A minibinder against a Patescibacteria cytidine deaminase

The target was a cytidine deaminase from the Patescibacteria group, possibly a single domain of the protein: MPIHPMKKREIILSYEEYESMSELSIEEQTLAERALLARENAYAPYSHFSVGAALITREGKTYVGCNQENVNFKGSCAERVALDSAATAGEKAHITTIAIAGGPLIDEKFSQQMHDPISPCGQCRQDLREVEDLGGRPLTVLLLSERKILRFQGIEDLLPFGVGPKDLGGRLLRGKS

The starting design was a minibinder of 78 residues: GRRLRMRVTLIWDEDEDLETADEIVAIREAYPLDADPDTAEPLSVVALRFDADGNLTAERELDDPSVSLDEAIAALDQ

This is the structural model for those sequences.
């Protein structure tokens, strides 16, 4: 039994949970399928974890990416590749939705199994936060897995999934301001 | 699909700062979006423990989501 008094802090967030892609809108289903296809071309010999991303702009243009690793840990994240493509086309502030699919490699070939949704890494979350700021509205984020799909309105609500307390602590400090 | 509200409660030693705590427990409670977490029972409760480096060191989804926070924390030790 602990003898020490404990501090408590609470964060309240909202999200949507779906059991299959067929519950999403047609546009979101198409985008999710593009993320899954992009994942097939990932190069992840060091982490053994492949990720695909697909984003769409308000004009209906889609940009995709997959992770490309190197031995120096300076590889590209799937999200960053997709974002950089949209930015190069002058459309960074127009992005409305991003879908992300990830999972371990199986048999060193094409990975087809994603068990649970994965969340973007901290750097990619910051990149997505800046996209929201430029666009002036919440970014829709879809995290895909075999068991469920999580749908978020705004990067702020993404932070409790797949992240440690350091990331949640940052949210608490911003909430105080 | 379901629209959900999640309440995350972070718990750590009173004598420590959150950013440097040796151990942090997180209790994640899922609710229907229209439910008031202060009065409704959660749909699910997951307890998590993290060390000072932010590594997950324990995780338990509770069989009975109506348990108290103290009971959820205790479940991590089993």
């Amino acid at each position: 039994m602990p003898i020490h008094p404990m501090k408590k802090r609470e964060i309240i967030l909202s999200y949507e949970e779906y059991e299959s892609m067929s519950e999403l809108s047609i546009e979101e289903q198409t985008l999710a399928e593009r993320a899954l296809l992009a994942r097939e071309n990932a190069y992840a010999p060091y982490s053994h974890f492949s990720v695909g991303a697909a984003l769409i702009t308000r004009e209906g243009k889609t940009y995709v990416g997959c992770n490309q690793e190197n031995v120096n840990f300076k590889g590209s994240c799937a999200e960053r590749v997709a974002l950089d493509s949209a930015a190069t086309a002058g459309e960074k502030a127009h992005i409305t939705t991003i879908a992300i699919a990830g999972g371990p490699l199986i048999d060193e070939k094409f990975s087809q199994q994603m068990h649970d949704p994965i969340s973007p890494c901290g750097q990619c979350r910051q990149d997505l936060r800046e996209v929201e700021d430029l666009g002036g509205r919440p970014l829709t984020v879809l995290l895909l897995s075999e068991r469920k799909i999580l749908r978020f309105q705004g990067i702020e609500d993404l932070l409790p999934f797949g992240v440690g307390p350091k990331d949640l602590g940052g949210r608490l400090l911003r909430g105080k301001s | 699909g379901r629209r959900l509200r999640m309440r995350v409660t972070l718990i750590w030693d009173e004598d420590e700062d959150l950013e440097t705590a040796d151990e942090i427990v997180a209790i994640r409670e899922a609710y229907p979006l229209d439910a008031d977490p202060d009065t409704a029972e959660p749909l699910s409760v997951v307890a998590l423990r993290f060390d000072a480096d932010g590594n997950l060191t324990a995780e338990r989804e509770l069989d009975d989501p109506s348990v108290s926070l103290d009971e959820a924390i205790a479940a991590l030790d089993q």

All structures were computed, and every change in binding reflects a predicted interface, not a measurement.

The binder's first strand lay antiparallel to a strand near the target's N-terminus. Backbone hydrogen bonds joined binder Arg2, Leu4, Met6, Val8, Leu10, Trp12 and Glu14 to target Glu17, Tyr15, Leu13, Ile11, Arg9, Lys7 and Pro5, respectively. Binder Arg2 and Arg3 formed salt bridges with target Glu17 and Glu16, while binder Ile24 and Phe50 rested on a target loop around Pro165.

Each variant was built from and compared with the best design so far, called the parent. All replacements were in the binder.

1. As a result of Thr9 to Phe and Asp53 to Ala, predicted affinity was lost. Phe9, in the first strand, lay against target Lys8 and Glu10 as threonine had, and loop position 53 had no stable contact in either form. An aromatic ring may have suited these charged neighbours less than a small polar group did, but the contacts did not explain the loss. The parent was kept.

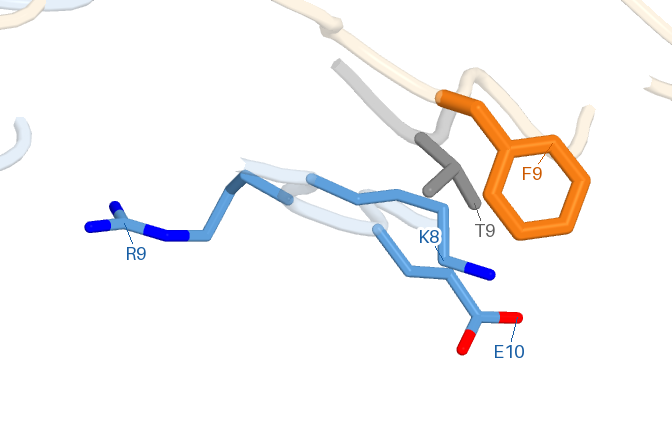
Thr9 to Phe beside target Lys8, Arg9 and Glu10, with the old side chain gray, the new one orange and the target's residues blue. In every panel, a dashed line is a polar contact in that particular model; a bond that most other predictions lack is treated as absent in the text.

2. According to the structural model, Arg5 to Gln, Met6 to Gln, Glu16 to Tyr and Asp53 to Ser together decreased binding. Gln5 still rested on target Ile12, Tyr16 kept the backbone hydrogen bond to target Lys7, and Ser53 made no lasting contact. Gln6 retained methionine's packing on target Tyr15 and Phe161 and added a hydrogen bond to Tyr15. Placing an amide among aromatic rings may have cost more than that bond returned. The variant was dropped.

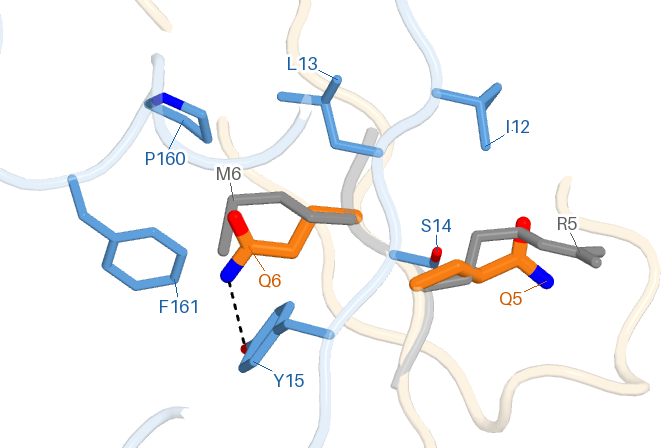
Met6 to Gln and Arg5 to Gln near target Ile12, Leu13, Tyr15 and Phe161.

3. The variant with Arg3 to Pro, Asp13 to Pro, Ala30 to Val and Asp70 to Glu showed better predicted binding. Pro3 gave up the salt bridge to target Glu16, while binder Met6 gained packing on target Leu13. Position 13 still only grazed target Pro5 to Lys7, position 30 grazed target Tyr15, and helix position 70 had no stable contact. Both prolines fell between residues whose backbones paired with the target, where they may have stiffened the strand without removing a pairing amide hydrogen. No single replacement could be credited, and all four entered the new parent.

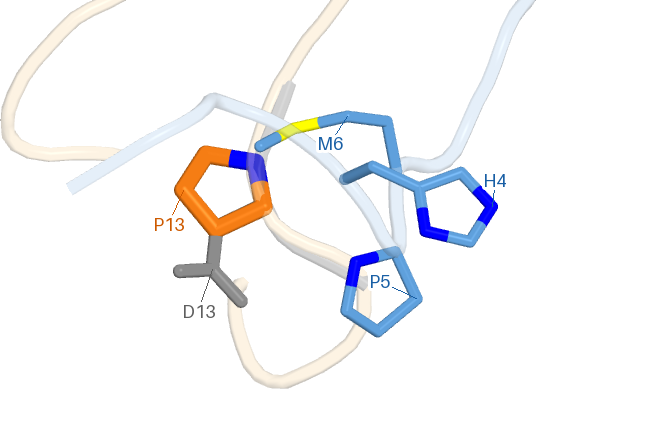
Asp13 to Pro beside target His4, Pro5 and Met6.

4. Given Met6 to Leu and Glu14 to Asp, the binder was expected to bind far worse. Leu6 held the backbone pairing and packing with target Leu13 but lost target Tyr15 and Phe161. Asp14 kept all of glutamate's contacts with target Pro5, Met6 and Lys7. This pointed to position 6, where branched leucine may have lacked methionine's flexible reach, although its effect was not isolated. Neither replacement was retained.

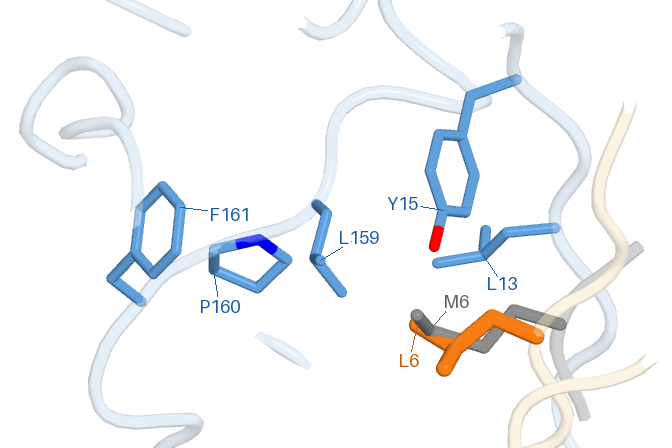
Met6 to Leu among target Leu13, Tyr15, Leu159, Pro160 and Phe161.

5. Predicted binding, given Ile24 to Pro and Leu69 to Val, stayed about level. Ile24 in the second strand had only brushed target Pro165, and Leu69 in the helix had brushed target Lys8; both contacts vanished. The binder shifted, its Met6 gaining target Leu159 and its Glu16 losing the hydrogen bond to target Lys7. Those light contacts were apparently dispensable, but the parent stood.

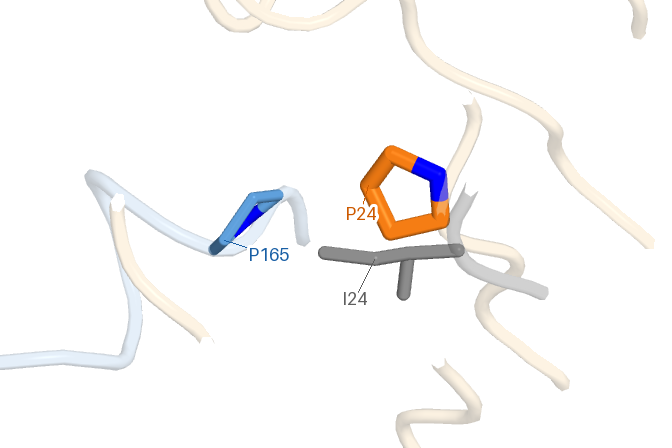
Ile24 to Pro near target Pro165.

6. Here Ile11 to Leu and Arg28 to Glu raised predicted binding. Leu11, in the first strand, kept isoleucine's packing on target Met6 and also reached target Lys8. In the second strand, Arg28 had made no stable contact, whereas Glu28 lightly touched target Arg171 and Leu172. An acid near that arginine was plausibly more welcome than another positive charge, though no salt bridge appeared. Both replacements were carried into the new parent.

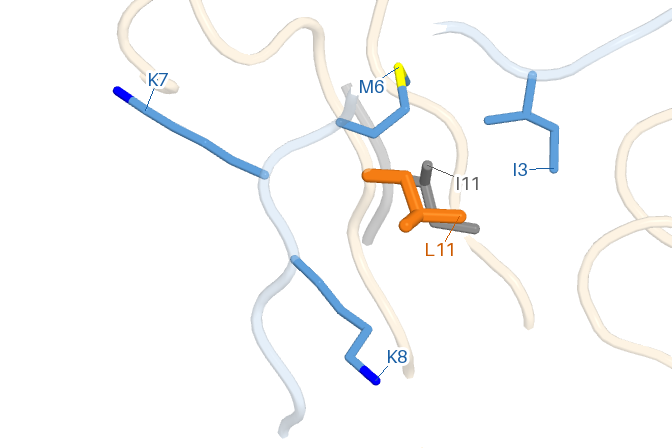
Ile11 to Leu beside target Ile3, Met6, Lys7 and Lys8.

7. As a result of Arg2 to Lys, Leu4 to Phe, Glu14 to Thr and Leu56 to Phe, much predicted affinity was lost. Lys2 kept its backbone pairing with target Glu17 but not the salt bridge, and Thr14 lost the backbone pairing with target Pro5. Phe4 packed on target Tyr15 and Glu17 as leucine had, and Phe56, in a loop, newly grazed target Arg171 and Arg174. Loosening both ends of the paired strand was a likely cause. The parent was kept.

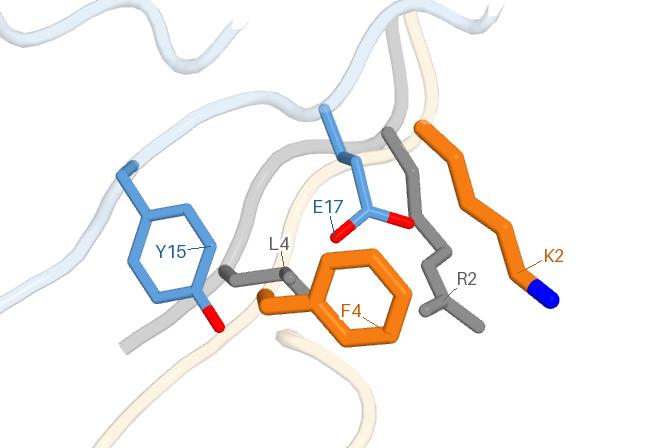
Leu4 to Phe and Arg2 to Lys beside target Tyr15 and Glu17.

8. According to the structural model, Leu4 to Val with Gly54 to Tyr greatly decreased binding. Val4 preserved leucine's backbone pairing with target Tyr15 and its packing on Tyr15 and Glu17. Loop residue Gly54 had skimmed target Pro165 and Lys166, while Tyr54 made no stable contact. Shorter valine may have covered the tyrosine ring less well, but such small contact changes did not account for so large a loss. The variant was set aside.

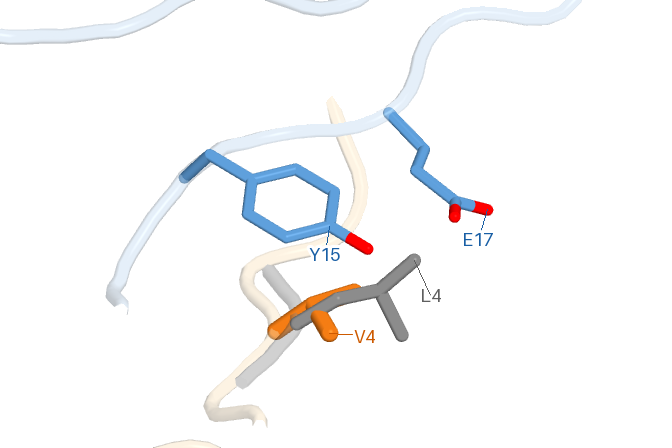
Leu4 to Val beside target Tyr15 and Glu17.

9. The variant with Leu18 to Tyr, Val46 to Thr, Gly54 to Leu and Glu59 to Asp showed essentially unchanged predicted binding. Loop residues Tyr18 and Leu54 only grazed target Pro165, much as their predecessors had grazed nearby residues. Strand position 46 stayed out of contact, and Asp59 lost a faint touch on target Arg174. These peripheral sites seemed tolerant, and the parent remained.

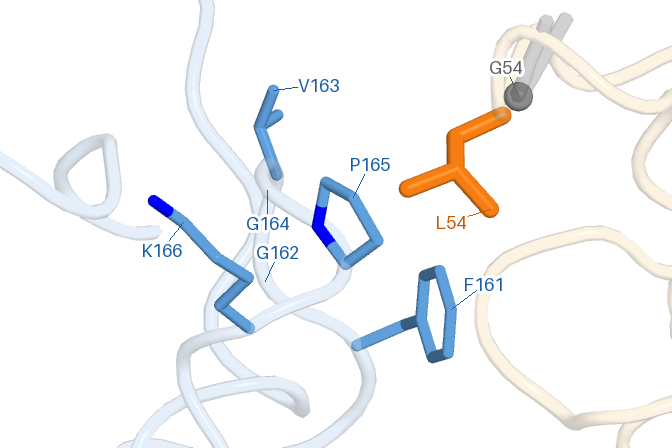
Gly54 to Leu near the target segment from Phe161 to Lys166.

10. Given Glu19 to Ser, Thr20 to Gly, Val46 to Glu and Glu59 to Arg, the binder was expected to bind worse. Loop residues Glu19 and Thr20 had lightly touched target Lys166; Ser19 still did, but Gly20 did not, and Glu46 stayed clear of the target. Arg59 formed a salt bridge with target Asp116, and binder Leu18 and Ala21 gained packing, yet binder Leu11 lost target Met6. The outlying gains perhaps failed to offset poorer seating of the strand. Nothing was carried forward.

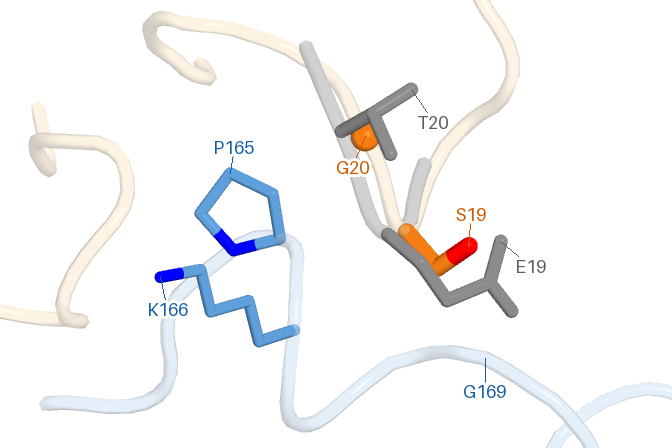
Glu19 to Ser and Thr20 to Gly near target Pro165, Lys166 and Gly169, with the old binder laid onto the new pose.

11. Predicted binding, given Leu10 to Ile, Leu11 to Ile, Pro13 to Asp and Leu43 to Glu, stayed roughly level. Ile10 kept the backbone pairing with target Arg9, and Ile11 held target Met6 while losing Lys8. Asp13 grazed the same residues as proline, and position 43 remained out of contact. Since positions 11 and 13 had reverted to their starting residues, neither Leu11 nor Pro13 appeared essential to the earlier gains. The parent was retained.

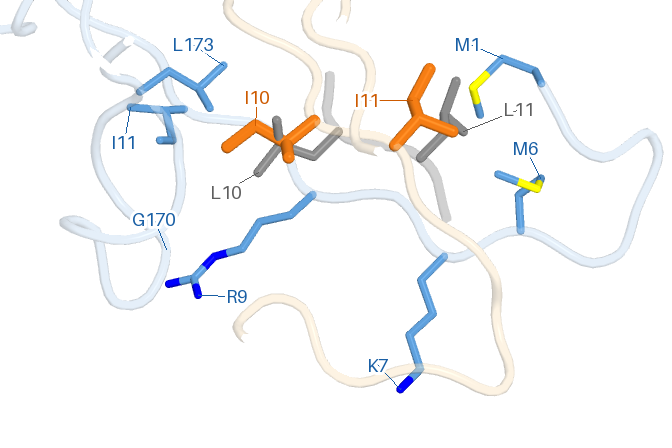
Leu10 to Ile and Leu11 to Ile near target Met6, Lys7, Arg9 and Ile11.

12. Here Arg5 to Ala and Asp51 to Glu kept predicted binding about steady. Ala5 gave up arginine's packing on target Ile12 and merely brushed target Leu13 to Tyr15. Loop position 51 traded a light touch on target Lys166 for one on Pro165, and binder Leu18 gained target Val163. A long side chain at position 5 thus seemed unnecessary. The parent stayed in place.

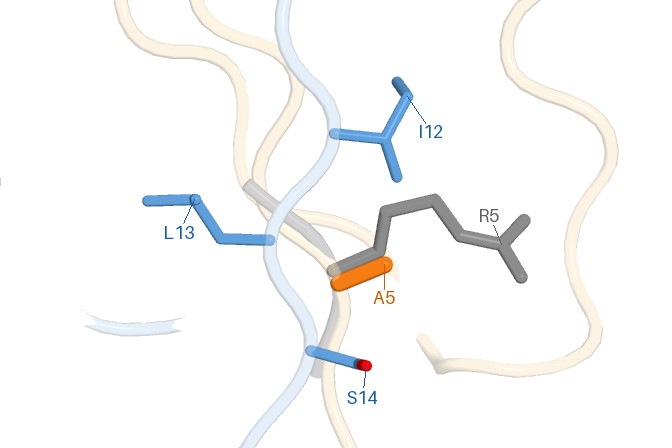
Arg5 to Ala beside target Ile12, Leu13 and Ser14.

13. As a result of Arg7 to Lys, Leu18 to Phe, Asp51 to Asn and Leu56 to Ala, predicted affinity was neither clearly gained nor lost. Lys7 kept arginine's packing on target Glu10 and Ile12 and added a salt bridge to Glu10. Phe18 settled against target Arg9 and Gly164, Asn51 and Ala56 had no stable contacts, and the binder shifted. The added contacts brought no net benefit, possibly because exposed ion pairs compete with water. The variant was not adopted.

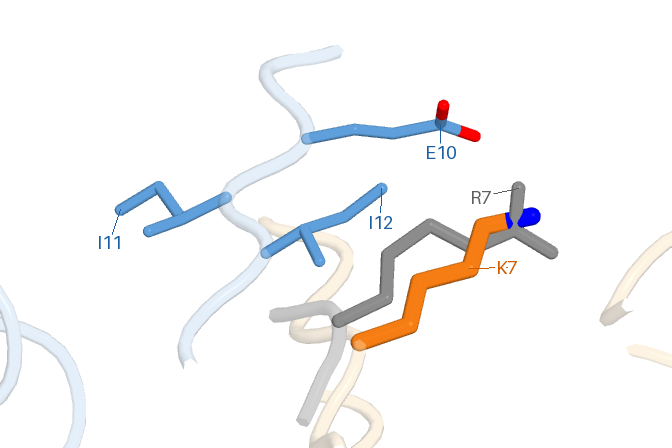
Arg7 to Lys beside target Glu10, Ile11 and Ile12.

14. According to the structural model, Leu11 to Lys with Gly54 to Leu sharply decreased binding. Lys11 still packed on target Met6 but lost target Lys8, and Leu54 skimmed the target loop around Pro165. Leu54 had been tolerated in variant 9, and lost packing on Lys8 in variant 11, so suspicion fell on the new charge. It probably suited neither the hydrophobic methionine nor the target's nearby lysines. The parent was kept.

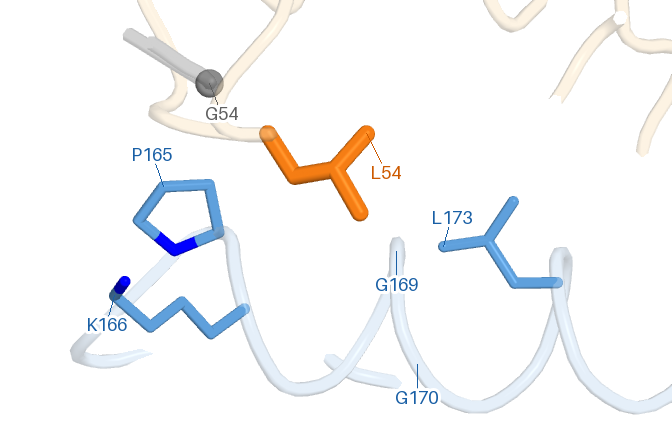
Gly54 to Leu near target Pro165, Lys166, Gly169, Gly170 and Leu173.

15. The variant with Glu19 to Pro, Glu28 to Val, Val30 to Ala and Val67 to Ile showed far poorer predicted binding. Val28 packed on target Leu172 but removed the acid near target Arg171, and Ala30 lost a slight contact with target Tyr15. Pro19 grazed target Val163 and Gly164 instead of Lys166, and position 67 stayed out of contact. Losing two acids near basic target residues may have mattered, though the contacts alone did not explain so steep a fall. The variant was discarded.

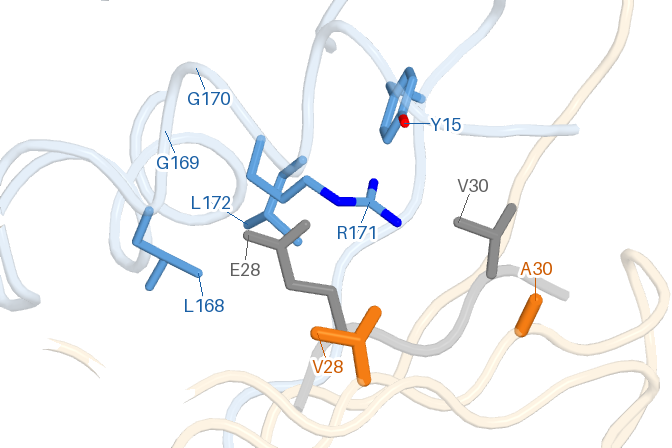
Glu28 to Val and Val30 to Ala near target Tyr15, Arg171 and Leu172.

16. Given Trp12 to Gln and Glu16 to Asp, the binder was expected to bind worse. Tryptophan had spread across target Lys7, Lys8 and Arg9, a natural setting for a broad aromatic ring, whereas Gln12 kept only its pairing and packing with Lys7. Binder residues 14 and 16 also lost their hydrogen bonds to the backbone of that lysine or from their own backbones to it. Either replacement could have loosened this end of the strand, and the parent remained.

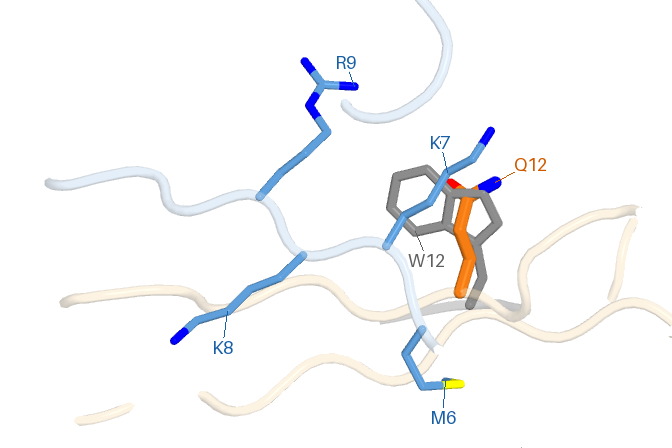
Trp12 to Gln beside target Met6, Lys7, Lys8 and Arg9.

The best design was variant 6, which carried Arg3 to Pro, Ile11 to Leu, Asp13 to Pro, Arg28 to Glu, Ala30 to Val and Asp70 to Glu: GRPLRMRVTLLWPEDEDLETADEIVAIEEVYPLDADPDTAEPLSVVALRFDADGNLTAERELDDPSVSLEEAIAALDQ

Its predicted binding was far better than that of the start, and its interface was modelled with confidence. The strand pairing persisted, binder Ile24 packed on target Lys166, and binder Glu70 and Ile73 packed on target Ile3.

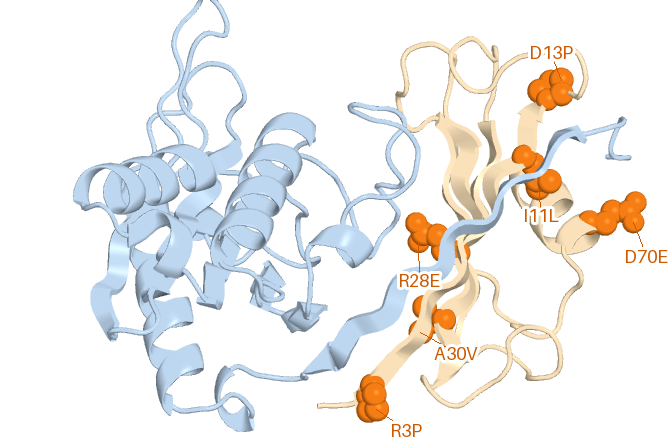
The final complex, with the target pale blue, the binder pale orange and side chains that differ from the start as orange spheres.

For this target, the predictions favored a binder strand paired without interruption from target Pro5 to Glu17. Along it, they favored Arg2 opposite target Glu17, Leu4 on target Tyr15, Met6 on target Leu13, Leu or Ile at position 11 on target Met6, and Trp12 across target Lys7 to Arg9. Glutamates at binder positions 14 and 16 accompanied hydrogen bonding to target Lys7, and an acid at position 28 near target Arg171 appeared useful. Binder positions 5, 7, 10, 13 and 18 tolerated change. Because replacements always came in groups, these preferences remained inferences. The predictions argued against a positive charge at binder position 11, a polar or branched residue at 6, a smaller residue at 12, and trading contacts along the paired strand for new ones at the periphery.